The target was an NlpC/P60 family protein from Blattabacterium.

Target sequence: MEYKKKYERIFFRKKRNHSYNKKNSFHNSIIEKAKDYMYTPYKYGGNTKNGIDCSAFIKKIFASHKISLPRITSNQAKKGYFVPKKSIEKGDLLFFATGASKRKINHVGMVIHVDTHNIFFIHASTSNGVTISPFYQKYWNNRFITARRILYSS

Starting nanobody, numbered sequentially like the target: QVKLEESGGGLVQAGGSLRLSCAASERLSSLSVTAWFRQAPGAEREFVAVIIHLGDTTYYADSVKGRFTISRDNAKVTVYLQMNNLKREDTAVYFCAVVNYDSDSDRPPGKVYWGQGTQVTVSS

In silico complex, binder last:
């Protein structure tokens, strides 16, 4: 009787941890899919491993997990909910203005790592194709517009 | 200019181990990212592993997870790929690639530097 109650308490804690790990497993799975595209060449309007643009890349990796996102970057920036910079987590989308207009969102990436010193995101860059970049590099930090979190439940 | 020198490839029996090295010609910033890729004959280059130098955080392709380990030395100029329990499908030329970032630059992201590749052949 005592040992059964002890096992039930351990089982309940494992069940809670399992639910947390399932959510992390989902985000890790999207991130793993994103890494399959590492150094895919950039192509404006592209959507394949032969050439892909920033919003097509994000759309494609979320679609592999049954989450539909718009094709156009500025419309992607309206999905999910706003995330304050200090609250950015793995799987969040980061939106940038890299063109002549400092207000026009034209670039997107997905956070793959957060620590106390930097945030790293994966994105289809024009210079290197799909690559991992540090958010707090001056170039990216100066062009950041907003962060969005797409639904936690897949 | 960062130059990369890969070494440690060769012929190994299935189930065996190899350790690949990627030595950089200069110390890289803590913002740098180093990845290993491989390309089998007639196949597209595929991602193997990546290490984010800041915090030594690692990620792996599903096909190698649990068998391969990417790491850095204390001098921070060499990145390793420890390959255990090798299989015939691991046969490929292995390339390291580095992006070295300058945190103060307000210029486009740094360039990718590639090594020359090192052959890994897994025999039956």
């Amino acid at each position: 009787m005592e040992y059964k109650k002890k096992y039930e308490r351990i089982f309940f804690r494992k069940k809670r941890n399992h639910s947390y790990n399932k959510k992390n497993s989902f985000h890790n799975s999207i991130i793993e899919k994103a890494k399959d595209y590492m150094y895919t060449p950039y192509k404006y309007g592209g959507n394949t491993k032969n050439g892909i643009d920033c919003s097509a890349f994000i759309k494609k990796i979320f679609a592999s997990h049954k989450i539909s996102l718009p094709r156009i970057t500025s419309n992607q920036a309206k999905k999910g909910y706003f995330v304050p910079k200090k609250s950015i987590e793995k799987g969040d989308l980061l939106f940038f203005a890299t063109g002549a207009s400092k207000r026009k969102i034209n670039h997107v990436g997905m956070v793959i790592h957060v620590d106390t010193h930097n945030i790293f995101f994966i994105h289809a860059s024009t210079s290197n194709g799909v690559t991992i970049s540090p958010f707090y590099q001056k170039y990216w930090n100066n062009r950041f517009i907003t962060a969005r979190r797409i639904l936690y439940s897949s | 200019q960062v130059k990369l020198e890969e070494s440690g490839g060769g012929l190994v029996q299935a189930g065996g181990s190899l350790r690949l090295s990627c030595a950089a010609s200069e110390r890289l910033s803590s913002l740098s990212v180093t990845a290993w890729f491989r390309q089998a004959p007639g196949a597209e280059r595929e991602f193997v592993a990546v290490i984010i130098h800041l915090g030594d955080t690692t990620y792996y392709a599903d096909s190698v997870k649990g068998r391969f380990t990417i790491s850095r030395d204390n001098a921070k100029v060499t990145v390793y790929l420890q390959m255990n329990n090798l299989k015939r499908e691991d046969t490929a030329v292995y390339f390291c690639a580095v992006v070295n970032y300058d945190s103060d630059s307000d210029r486009p992201p740094g360039k990718v530097y590639w090594g020359q590749g090192t052959q890994v052949t897994v025999s039956s």

All structures and effects described here came from comparing computed models of the complex, and none was measured.

The first mutant was Y59Q/S105L. In CDR2, Y59 lay against target K35 and hydrogen-bonded to the backbone of target I112, while S105 in CDR3 shared a backbone hydrogen bond with target Y139. Predicted binding was weaker, and the starting design remained the lead. The mutant could not be placed reliably on the target. Losing the tyrosine ring may have mattered, but the two mutations were not separated.

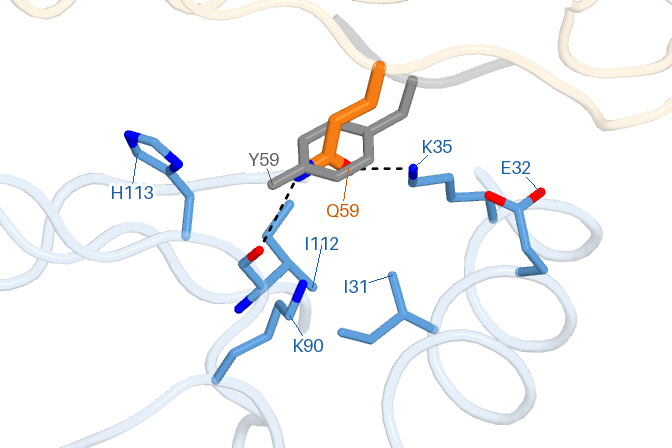
Y59Q near target I31, K35 and I112, with the old side chain gray, the new one orange and target residues blue. In every panel, a dashed line is a polar contact in that particular model; only those that persist from model to model count as bonds in the text.

Y101K replaced a CDR3 tyrosine that touched target S133 and P134 and hydrogen-bonded to S133 and the I132 backbone. By the model, this mutant was far less likely to bind, and it had no dependable pose. A flexible, charged lysine was probably a poor substitute for a ring on this uncharged patch.

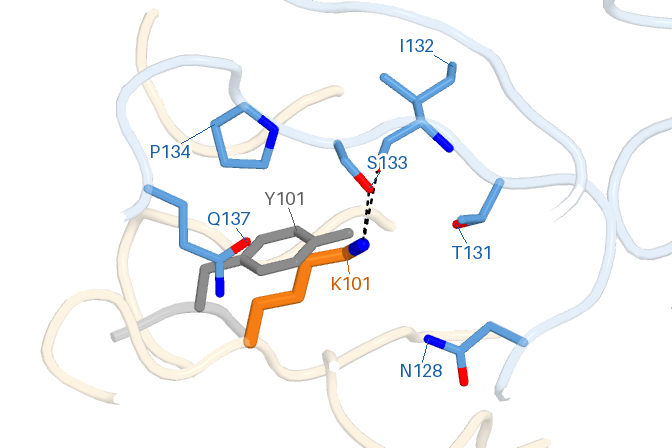
Y101K beside target I132, S133 and P134.

L54W/D102Y altered L54 in CDR2, which rested on target H117 and F120, and D102 in CDR3, which only grazed target Q137. The pair ranked lower and was dropped. Its placement was uncertain, so no contacts could show which larger side chain was responsible.

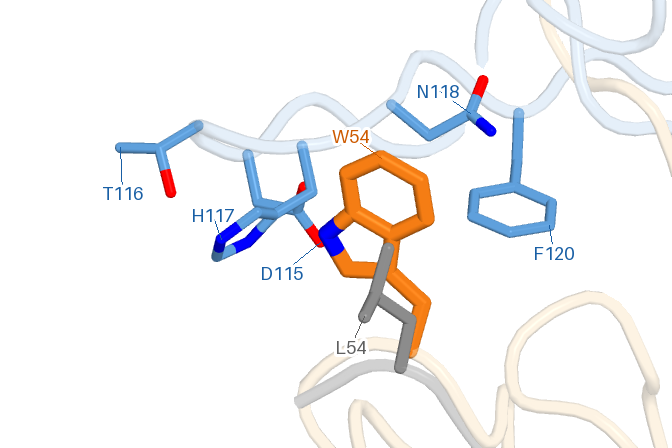
L54W overlaid on the earlier design's pose, near target H117, N118 and F120.

V99Q changed a CDR3 valine in contact with target Y39. The mutant was a better predicted binder and became the current lead. Q99 reached target T131 and hydrogen-bonded to it, and binder Y59 gained contact with target I31. The longer side chain apparently supplied a polar partner that valine could not.

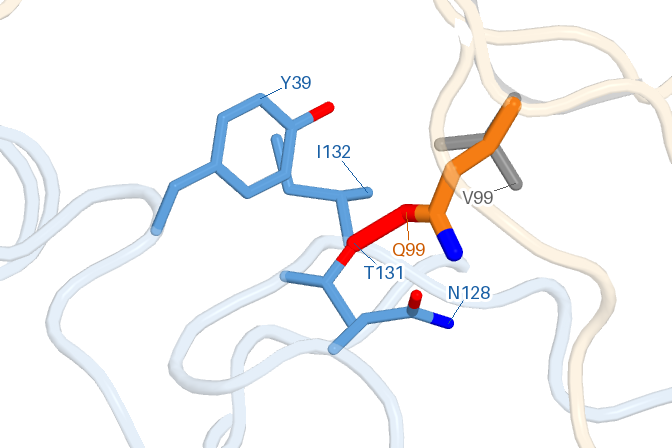
V99Q with target Y39, N128 and T131.

Q99V/R107P restored the valine in place of the glutamine bonded to target T131, and replaced CDR3 R107, which skimmed target Q137 and Y139. Predicted binding was much weaker, with no trustworthy pose. Because the starting design had docked with V99, the proline probably added to the loss, perhaps by constraining the loop.

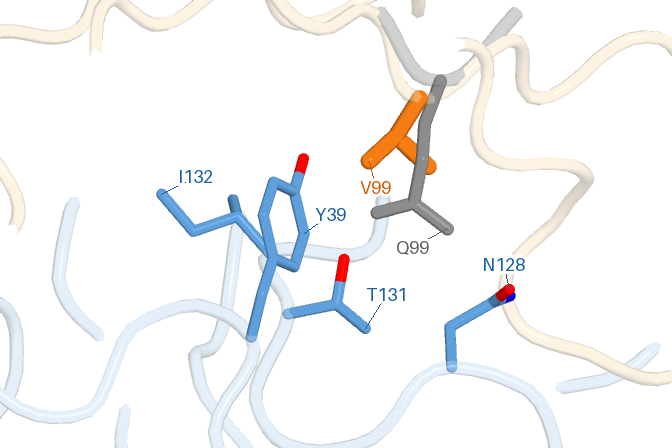
Q99V overlaid on the earlier design's pose, near target Y39 and T131.

In V33M/I52K, the original V33 in CDR1 touched target F120 and I132, and I52 in CDR2 touched target H113 and F120. This mutant ranked far below the current lead and found no convincing placement. Crowding by methionine or burial of the lysine charge could each have disrupted this largely hydrophobic patch.

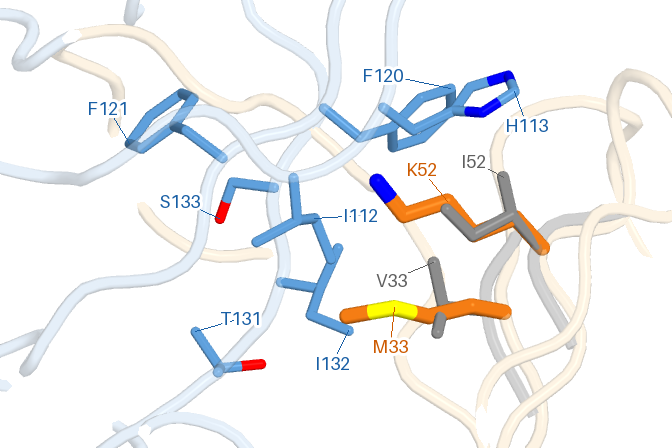
V33M/I52K overlaid on the earlier design's pose, near target H113, F120 and I132.

Q99K/R107P again exchanged the glutamine bonded to target T131 and the arginine at the edge of target Q137 and Y139. It was a far poorer predicted binder, and its pose was unresolved. The shared proline was a plausible cause, leaving the effect of lysine itself unknown.

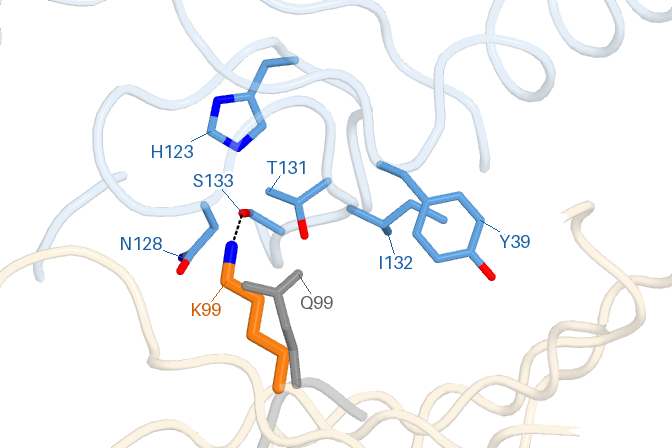
Q99K near target Y39, N128 and T131.

P109V replaced a CDR3 proline that sat against target Y139 and W140. The model made this mutant much less likely to bind and gave it no reliable pose. Proline both fits well against aromatic faces and stiffens a loop, and valine may have failed in either role.

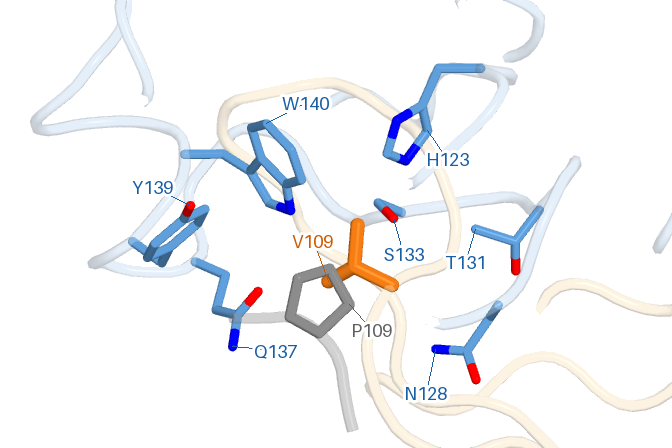
P109V overlaid on the earlier design's pose, beside target Y139 and W140.

L54Y changed a leucine that, in the current lead, contacted target D115 and F120. Predicted binding was essentially unchanged, and leucine was retained. Tyrosine kept both contacts and added target N118, suggesting room for a ring but little reward for it.

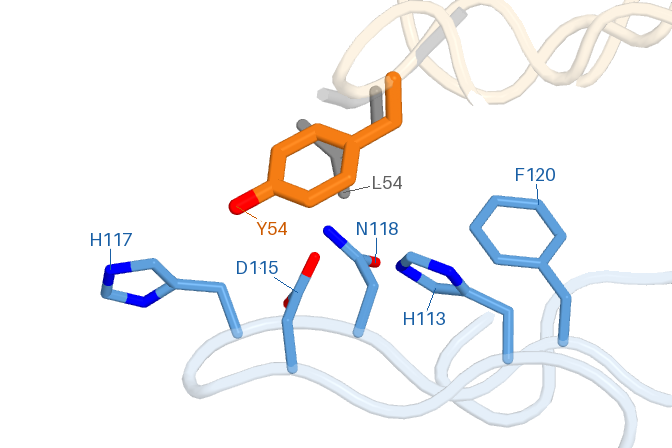
L54Y with target D115, N118 and F120.

T57F/Y59V altered two CDR2 residues. T57 touched target H113, and Y59 covered target I31 and K35 while bonding to the I112 backbone. The mutant ranked higher, and both mutations were carried forward. F57 lay against H113, and V59 kept only the K35 contact. Binder L31 also reached target Q137, and binder L54 reached target N118. The added ring may have outweighed the lost hydrogen bond, although neither mutation was tried alone.

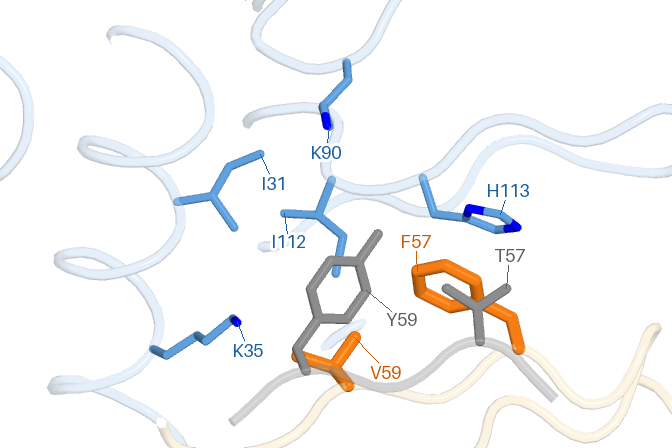
T57F/Y59V near target I31, K35, I112 and H113.

V59Y/S103W replaced the valine next to target K35 and a CDR3 serine whose backbone bonded to target K138. The mutant was about as likely to bind as the current lead, by the model, and was not adopted. Y59 touched K35 and hydrogen-bonded to target H113, while W103 kept the backbone bond and met target Y136. These additional contacts brought no evident net benefit.

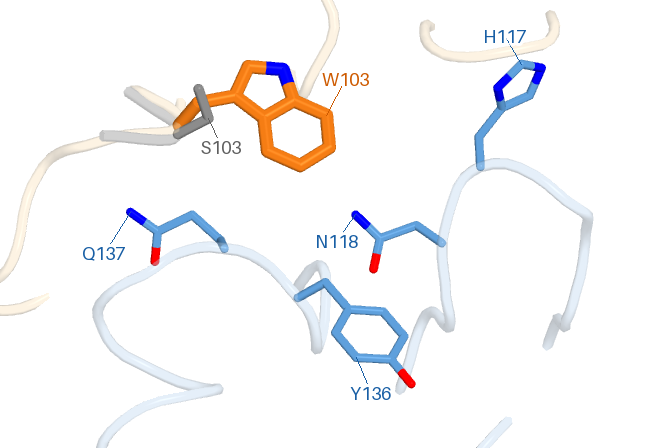
S103W near target Y136 and Q137.

L54I exchanged the leucine lying on target H117, N118 and F120 for its isomer. Predicted binding was much stronger, making this the current lead. I54 touched target H113 and F120, binder F57 moved from H113 onto target I31 and I132, and binder V50 met target M38. Binder L31 and D102 lost their contacts with target Q137. The differently branched side chain seemed to let CDR2 settle onto a more hydrophobic surface.

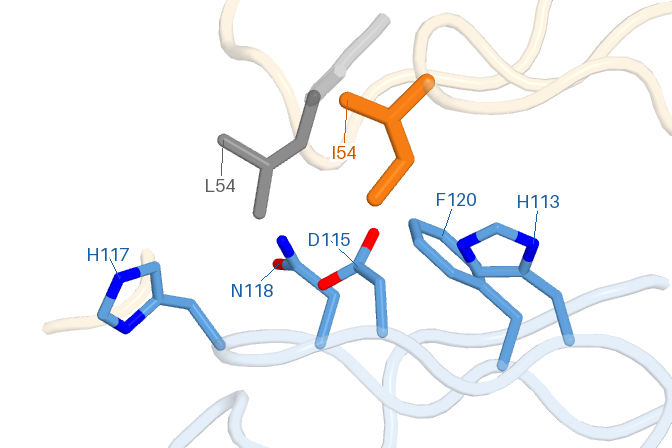
L54I among target H113, H117, N118 and F120.

V59I lengthened a valine that now touched target K35 and M38. The result was a poorer predicted binder, so valine stayed. I59 kept K35 but lost M38. Binder A35 and F47 left target Y39, and binder V50 traded M38 for target I132, while binder F37 gained M38 and F47 gained K35. The cost may have come from this rearrangement rather than size alone, since tyrosine had been accommodated earlier.

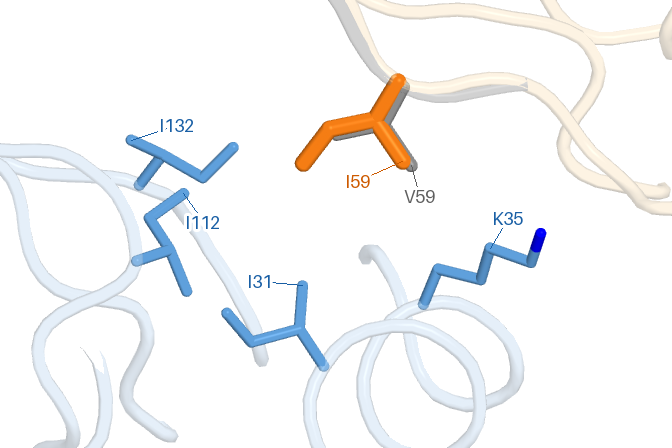
V59I near target I31 and K35, with the old binder overlaid on the new pose.

F57I replaced the ring that spanned target I31, K35, I112 and I132. The mutant ranked far lower. I57 touched only target H113, binder I52 and I54 lost that histidine, and binder V33 lost target I132. New backbone hydrogen bonds from binder D102 and S105 to target Q137 did not compensate. A broad aromatic side chain was apparently needed to cover this patch.

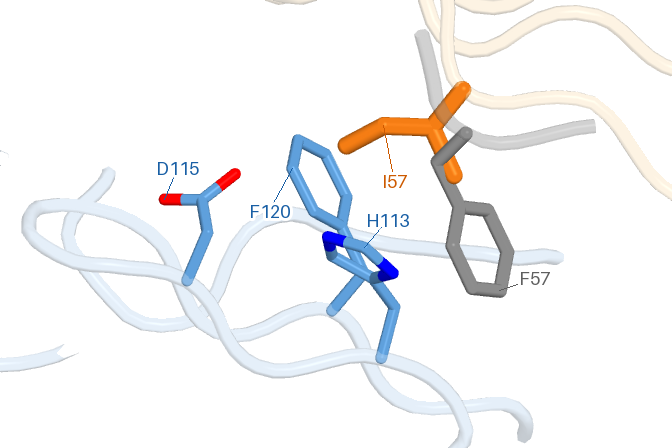
F57I near target H113, D115 and F120, with the old binder overlaid on the new pose.

I52F/I54T changed two isoleucines that both contacted target H113 and F120, with I52 also reaching target I132. By the model, binding was far less likely. Both new residues kept F120 but lost H113, with F52 retaining I132 and T54 touching target N118. Binder V33, V50 and F57 lost target I132, M38 and I31, respectively, whereas binder K65 gained a salt bridge to target E32 and binder S105 a backbone bond to target Q137. Either mutation could have unsettled the hydrophobic fit.

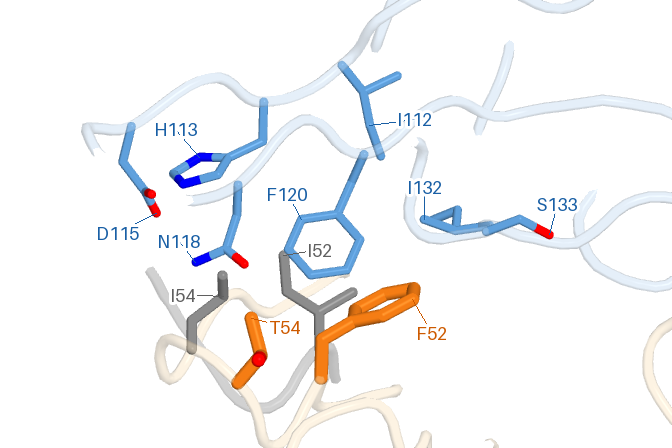
I52F/I54T with target H113, N118, F120 and I132.

L31T/S105T altered L31 in CDR1, which lay on target P134, and S105, which lightly brushed target Q137, K138 and Y139. Predicted binding was stronger, and both mutations were kept. T31 still touched P134, and T105 remained peripheral. Binder Q99 gained a hydrogen bond to target Y39, and binder N100 bonded to the target I132 backbone and met P134, while binder Y101 lost target S133, P134 and Q137. The gain probably reflected this CDR3 rearrangement and could not be assigned to one mutation.

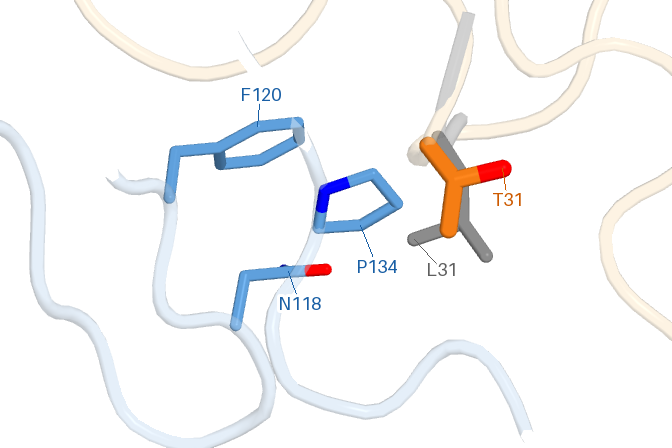
L31T near target F120 and P134.

This mutant, carrying L31T/L54I/T57F/Y59V/V99Q/S105T, was the best overall. It ranked far above the starting design and had a confidently modelled interface.

Final sequence: QVKLEESGGGLVQAGGSLRLSCAASERLSSTSVTAWFRQAPGAEREFVAVIIHIGDFTVYADSVKGRFTISRDNAKVTVYLQMNNLKREDTAVYFCAVQNYDSDTDRPPGKVYWGQGTQVTVSS

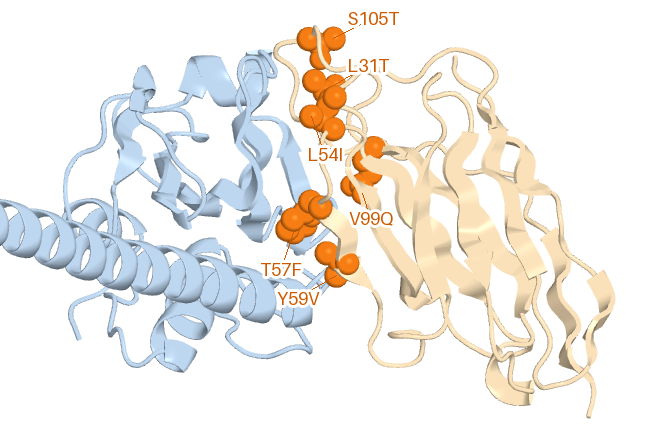
The whole final complex, with the target pale blue, the binder pale orange and side chains that differ from the start as orange spheres.

Overall, the predictions favored a closely fitted hydrophobic CDR2. They preferred phenylalanine at binder position 57 over target I31, K35, I112 and I132, isoleucine at 54 against target H113, and valine at 59 beside target K35 and M38. Binder I52 and V33 completed the contact with target F120 and I132, though they were changed only in paired mutants. Binder A35, F37, F47 and V50 covered target M38 and Y39.

In CDR3, the predictions favored glutamine at 99 for hydrogen bonds to target T131 and Y39, and proline at 109 against target Y139 and W140. The salt bridge from binder D106 to target R143 was present in both the starting and final models but was never probed. Threonines at binder positions 31 and 105 were supported only as a pair.

The model disfavored lysine at binder position 101, valine at 109, and isoleucine at 57 or 59, as well as the combinations containing proline at 107, lysine at 52, or phenylalanine at 52 with threonine at 54. Extra aromatic bulk at 54 or 103 showed no predicted advantage in the mutants tried.